Client: The target is an ADP-ribosylglycohydrolase family protein from unclassified Dysgonomonas.

Target sequence: MASCVIITYIVHRHLANQVVLKSDILSIANEYNSRTTEYIELAYQNNINALALDEYGKIGYTLKTLSAALWAYNYSSDFYSGIRTIIEKGGDADTNGAVTGALLGLKFGLNSIPKSLIKNLVGNDILVNKINSFIALQ

Starting minibinder: DFKSFLRKLFKPVLPMDKDEKLEFILGLTFGYSAVVKLDDDDDDDDDAEEEVESFVKDVIEVLDEFIDQ

Co-folded model of the target and the binder:
Amino acid sequence: MASCVIITYIVHRHLANQVVLKSDILSIANEYNSRTTEYIELAYQNNINALALDEYGKIGYTLKTLSAALWAYNYSSDFYSGIRTIIEKGGDADTNGAVTGALLGLKFGLNSIPKSLIKNLVGNDILVNKINSFIALQ
Amino acid sequence: DFKSFLRKLFKPVLPMDKDEKLEFILGLTFGYSAVVKLDDDDDDDDDAEEEVESFVKDVIEVLDEFIDQ
């Protein structure tokens, strides 16, 4: 699945303390199809409306989410404002927000997440304990 | 379904170091909960908390699948 491969690439570049390169993402996208390439190009244009996130379409579901998250990764100044911008465009906002949050968490770091979101999260203690257990895996 | 999507997202995260796993998963979880809070334009705040609780439970269940393997 193109979206997972591209997200994995971004994760690996972040781990290597290296910048994410548009040319690498396009090279990956070109191995899949022209539609994947189109969504990547839109993610590198500073025009969120071109992403058409509010348009309904099951075929484009994961590709639109990828383009939304990558757009936010490219153009957001902080975690919360990036998430807000994506959500306000509608569509599959919960999935788009989740994947965008994953990428922005990596980009901006844990301390960039507003403490009010942490404080108000239902089940926070249980979730944190599970994440710590997941972290212990090899 | 959405848990299948989460499984696909979390599998490539397994070899990451602990700080990167934390940043990715917490960022994902808070990104979802921010959506629910920002979309909460109706009169019933309890529905928003139930949505976030349901999402957090789905994340926990997927994490448990990896932990229990």

Consultant: The structures are computed, so every effect on binding is a prediction, not a measurement.

Client: The first binder mutant combines p.Ile25Trp and p.Gly27Trp in helix 2. Ile25 rests on target Ile131 and Phe134, while Gly27 grazes a target patch including Gly101 and Ala102. What happens?

Consultant: The pair is predicted to destabilize the complex, so the starting design remains the baseline. No reliable bound arrangement emerges. Two bulky rings may overcrowd the interface, but neither can be blamed alone.

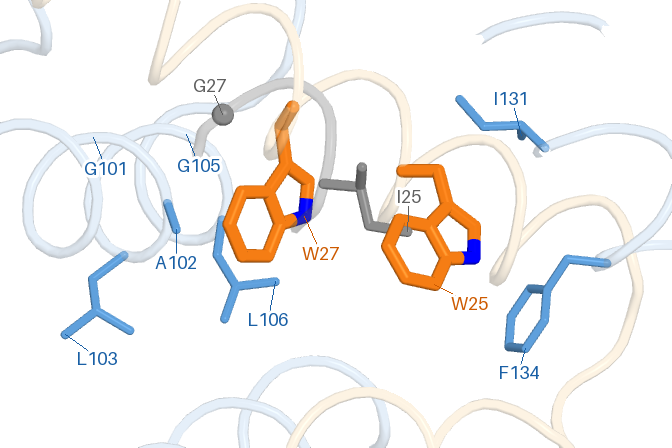
Edits p.Ile25Trp and p.Gly27Trp, with old side chains gray, new ones orange, and target residues, including Ala102 and Phe134, blue. Each close-up shows one of several predicted models, with close polar atoms joined by dashes; the text follows the consensus of the predictions, so the two can differ.

Client: What about p.Lys18Asn with p.Leu22Lys? Both helix 2 residues touch target Ile135, and Leu22 also meets target Leu110 and Ile131.

Consultant: Predicted stability is about the same, and the baseline stays. Both replacements keep those partners; lysine's long carbon stem probably stands in for leucine.

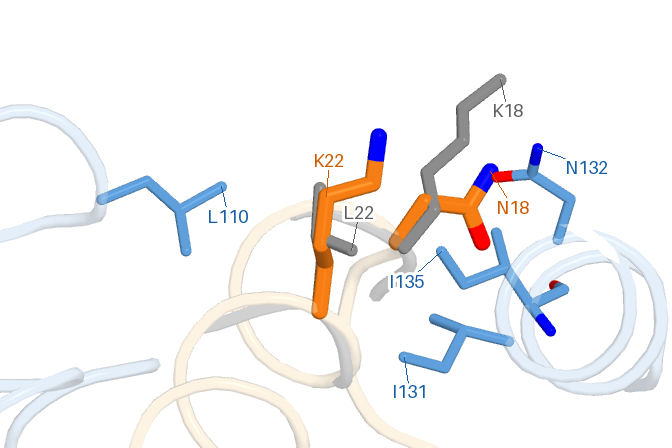
Edits p.Lys18Asn and p.Leu22Lys beside target Leu110, Ile131 and Ile135.

Client: And p.Leu38Met, late in helix 2, where leucine lies against target Tyr80, Arg84 and Ile87?

Consultant: It is predicted to be neutral and is not kept. Methionine reaches the same residues, plausibly because it is similarly sized and hydrophobic.

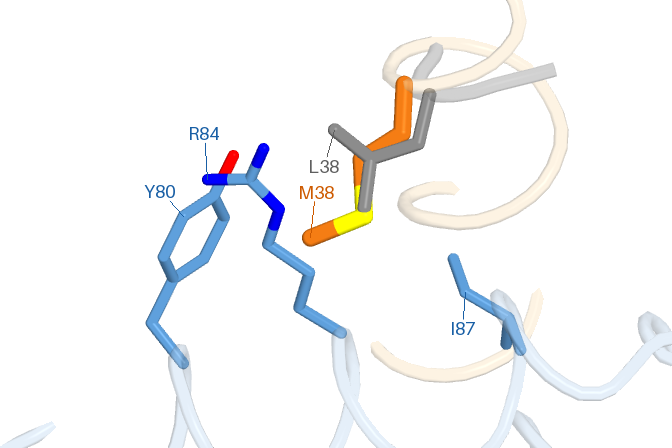
Edit p.Leu38Met with target Tyr80, Arg84 and Ile87.

Client: Binder Asp39, next door, has no consistent target partner. What does p.Asp39Tyr do?

Consultant: Modeled stability hardly moves, so aspartate stays. Tyrosine reaches target Ala93, perhaps too peripheral a contact to matter.

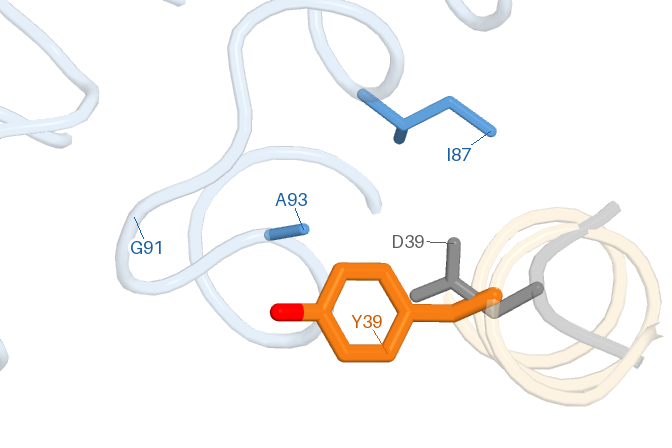
Edit p.Asp39Tyr near target Ile87, Gly91 and Ala93.

Client: In binder helix 1, Phe5 touches target Thr95 and Val99, and Leu14 touches target Phe134. How do p.Phe5Tyr and p.Leu14Met fare?

Consultant: The prediction is level with the baseline, which stands. Tyrosine shifts to target Met1, Cys4 and Thr62 and hydrogen-bonds to Ser3, while methionine keeps target Phe134. This looks like an even trade.

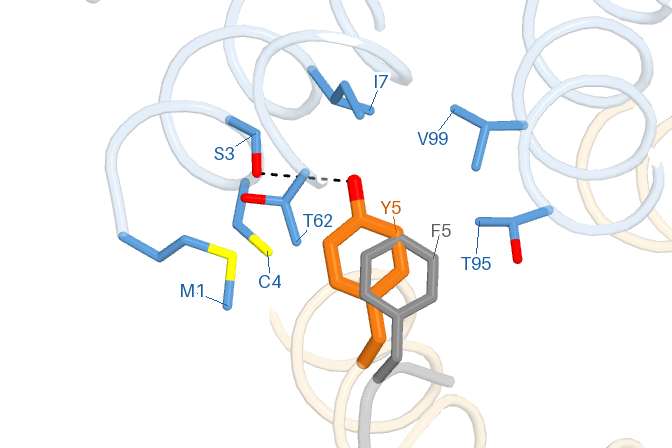
Edit p.Phe5Tyr among target Met1, Ser3, Cys4, Thr62 and Val99.

Client: What of p.Leu22Pro with p.Glu53Lys? Leu22 meets target Leu110, Ile131 and Ile135; Glu53, in helix 3, meets target Val122.

Consultant: They are predicted neither to stabilize nor to destabilize the complex, and are dropped. Proline retains only target Ile135, lysine keeps target Val122, and binder Lys37 gains target Leu117. Proline usually strains helices, but may be tolerated this near the start of one.

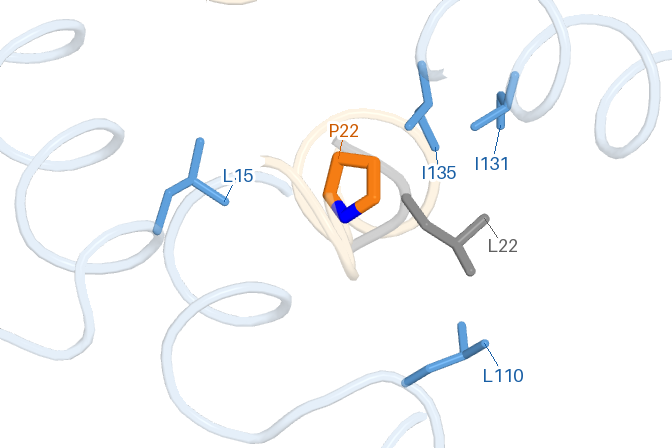
Edit p.Leu22Pro with target Leu110, Ile131 and Ile135.

Client: Back at binder Gly27, which skims target Gly101 and Ala102, how does p.Gly27Val do?

Consultant: Predicted stability is essentially unchanged, so glycine remains. Valine contacts target Ala102, Gly105 and Leu106, but binder Phe24 loses Ala102 and Leu106. One side chain may simply displace another.

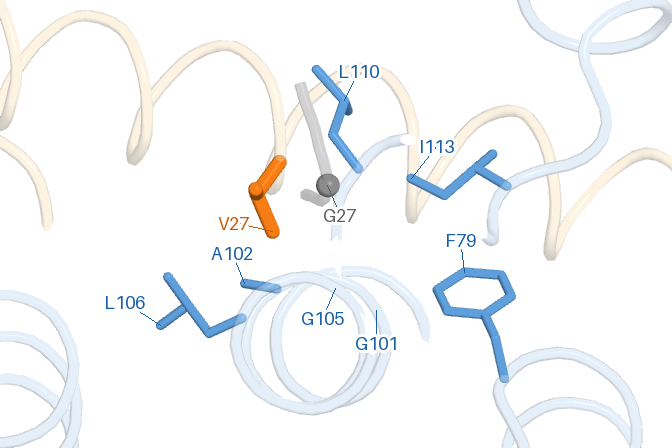
Edit p.Gly27Val facing target Ala102, Gly105 and Leu106.

Client: Another helix 2 mutant pairs p.Leu26Phe with p.Val35Gly. Leu26 touches target Leu110 and Ile131; Val35 touches target Ile87, Ala93 and Asp94. The result?

Consultant: It is predicted to stabilize the complex greatly and becomes the baseline. Phenylalanine lies against target Ile118, Val128 and Ile131, while glycine only brushes valine's former partners. Binder Phe30 trades target Ile113 and Ile118 for Tyr80 and Ile83. The new ring may fill a hydrophobic hollow, and removing valine may let the helix settle, but their contributions cannot be separated.

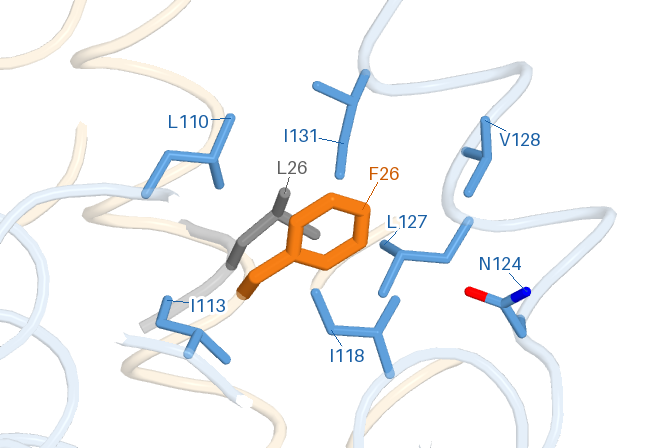
Edit p.Leu26Phe among target Leu110, Ile118, Val128 and Ile131.

Client: On that baseline, what about p.Asp19Glu? Aspartate, early in helix 2, just grazes target Leu110.

Consultant: No real change is predicted, and the edit is left out. The longer glutamate reaches target Leu110, though a charged side chain probably gains little against leucine.

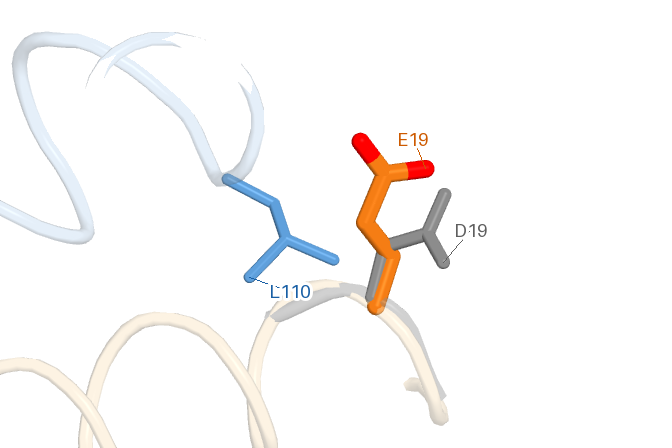
Edit p.Asp19Glu beside target Leu110.

Client: And p.Ala34Ile, farther along, where alanine lightly touches target Ile83 and Ile87?

Consultant: The modeled complex is about as stable, so alanine stays. Isoleucine takes up target Tyr80 and Ile83 as binder Phe30 gives them up and returns to target Ile113 and Ile118. The two seem to compete for one surface.

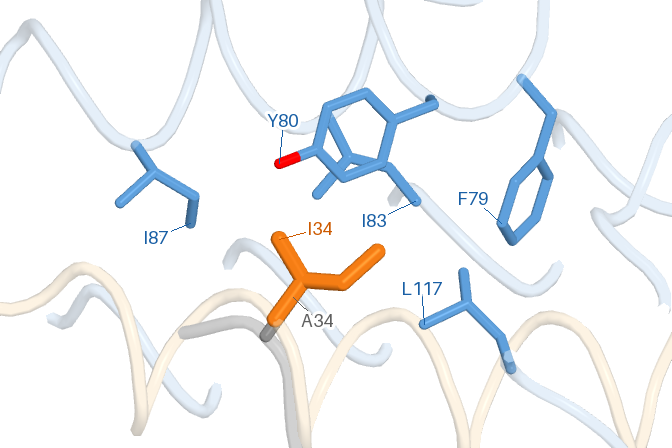
Edit p.Ala34Ile with target Tyr80, Ile83 and Ile87.

Client: How about p.Lys8Leu and p.Leu14Tyr in helix 1? The old residues touch target Cys4 and Phe134, respectively.

Consultant: This mutant is predicted to be neutral and is set aside. Both contacts persist, and target Gln138 gains hydrogen bonds with binder Tyr14 and Lys21. Lost hydrophobic contacts, including binder Phe26 with target Ile131, may offset them.

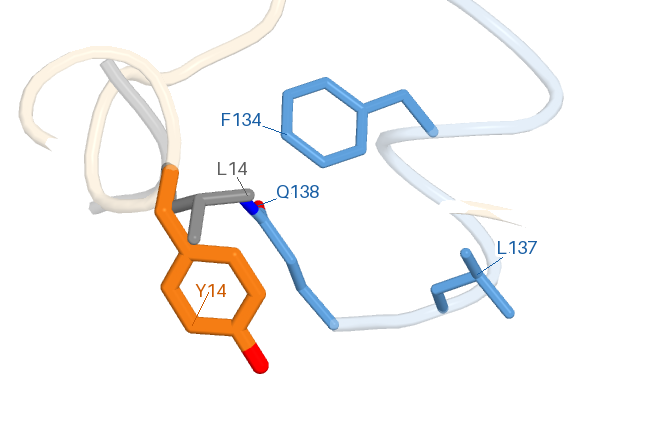
Edit p.Leu14Tyr near target Phe134, Leu137 and Gln138.

Client: Binder Leu38 now rests on target Ile87 and Glu88. What follows from p.Leu38Ala?

Consultant: Predicted stability holds steady, as does the baseline. Alanine scarcely reaches target Ile87. With methionine also tolerated earlier, this side chain probably contributes little.

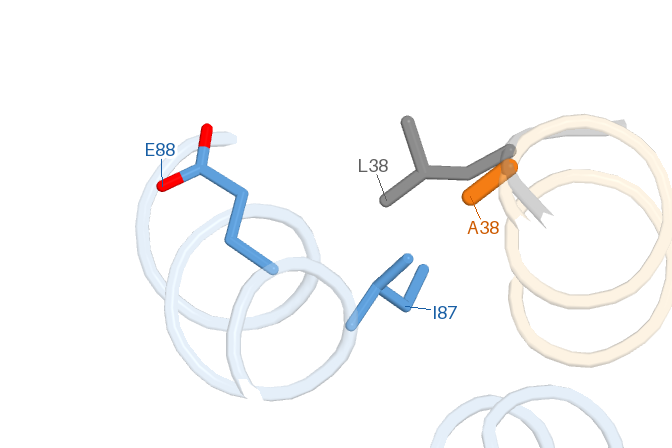
Edit p.Leu38Ala beside target Ile87 and Glu88.

Client: Consider p.Glu23Asp with p.Tyr32Asn in helix 2. Glu23 touches target Gly105, Leu106, Gly109 and Leu110, hydrogen-bonding to Leu110's backbone. Binder Tyr32 covers target Asp94 and Ala98.

Consultant: The prediction shows little difference, and neither is kept. Aspartate loses target Leu106 but preserves the hydrogen bond; asparagine keeps target Ala98 and bonds to Asp94's backbone. The shorter polar groups apparently suffice.

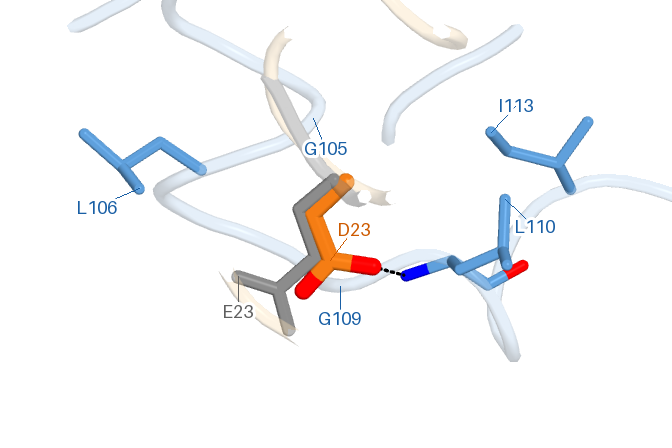
Edit p.Glu23Asp with target Gly105, Leu106, Gly109 and Leu110.

Client: What about p.Gly31Ser, midway along helix 2? Glycine makes glancing contact with target Ile83, Asp94, Gly97 and Ala98.

Consultant: Serine is predicted to destabilize the complex, so glycine stays. It presses on target Ile83 and Gly97, while binder Phe30 loses target Tyr80 and Ile83. Even a small polar side chain may crowd this close approach between helices.

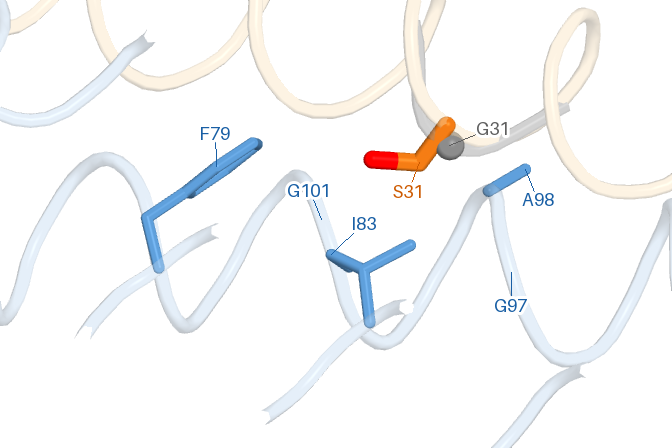
Edit p.Gly31Ser facing target Ile83, Gly97 and Ala98.

Client: And p.Glu23Gly, removing the side chain that lies along target Gly105 and hydrogen-bonds to target Leu110?

Consultant: Computed stability is much the same, and glutamate remains. The bond disappears, leaving faint contacts, while binder Val13 gains target Val11. That bond seems dispensable, perhaps because water competes for it.

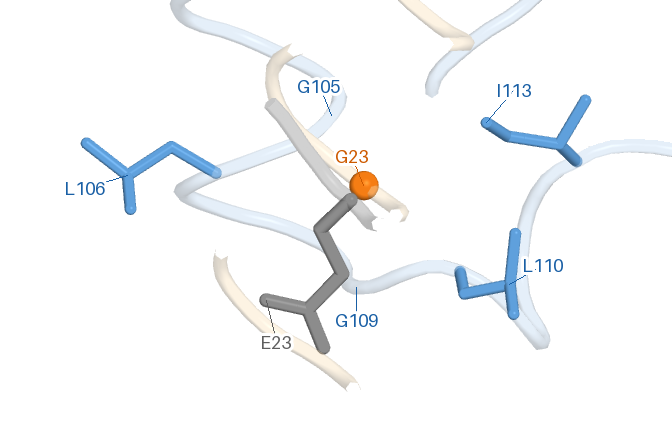
Edit p.Glu23Gly near target Gly105, Leu106 and Leu110.

Client: Binder Asp17 sits in the loop between helices 1 and 2, without a lasting target contact. What does p.Asp17Leu do?

Consultant: It is predicted to stabilize the complex substantially and joins the baseline. Leucine contacts target Leu15, which binder Met16 releases, and binder Phe2 gains target Tyr61, Ala98 and Val99. Replacing a charge with a hydrophobic group beside target Leu15 probably helps, and may reseat helix 1.

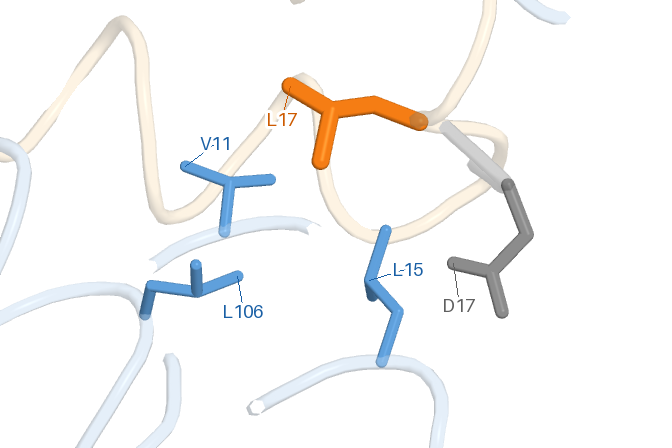
Edit p.Asp17Leu near target Val11, Leu15 and Leu106, with the old binder overlaid on the new pose.

Client: Which design comes out best overall?

Consultant: The one carrying p.Asp17Leu, p.Leu26Phe and p.Val35Gly, with a confidently modeled interface and a complex predicted to be far more stable than at the start.

Final sequence: DFKSFLRKLFKPVLPMLKDEKLEFIFGLTFGYSAGVKLDDDDDDDDDAEEEVESFVKDVIEVLDEFIDQ

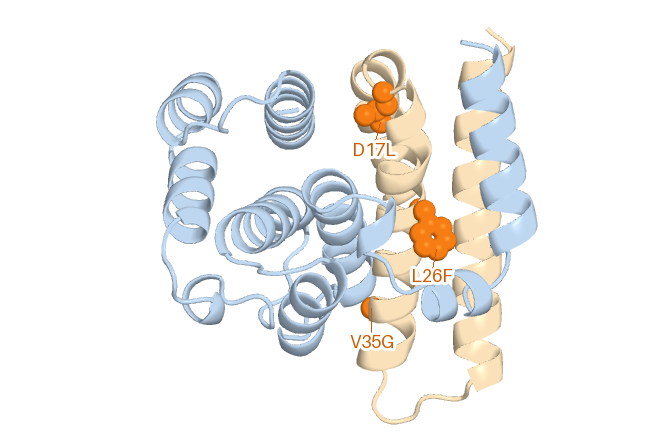
The whole final complex, target pale blue and binder pale orange, with side chains that differ from the start as orange spheres.

Client: So what does this target want from a binder?

Consultant: The predictions favor a largely hydrophobic face centered on helix 2. In the final model, binder Phe26 meets target Ile113, Ile118 and Leu121, and binder Phe30 meets target Phe79, Tyr80, Ile83 and Leu117. On the flanks, binder Phe2 and Phe5 cover target Val99, binder Leu63, Phe66 and Ile67 surround target Phe134, and binder Asp64 forms a salt bridge with target Lys130, though most of these positions are untested.

In the binder, the predictions favor leucine over aspartate at 17, phenylalanine at 26 together with glycine at 35, and glycine at 31. Positions 14, 22, 23 and 38 tolerate varied side chains. The models disfavor serine at 31 and paired tryptophans at 25 and 27, and give little reward for bulk at 27 or 34 that mostly takes over a neighbor's contacts.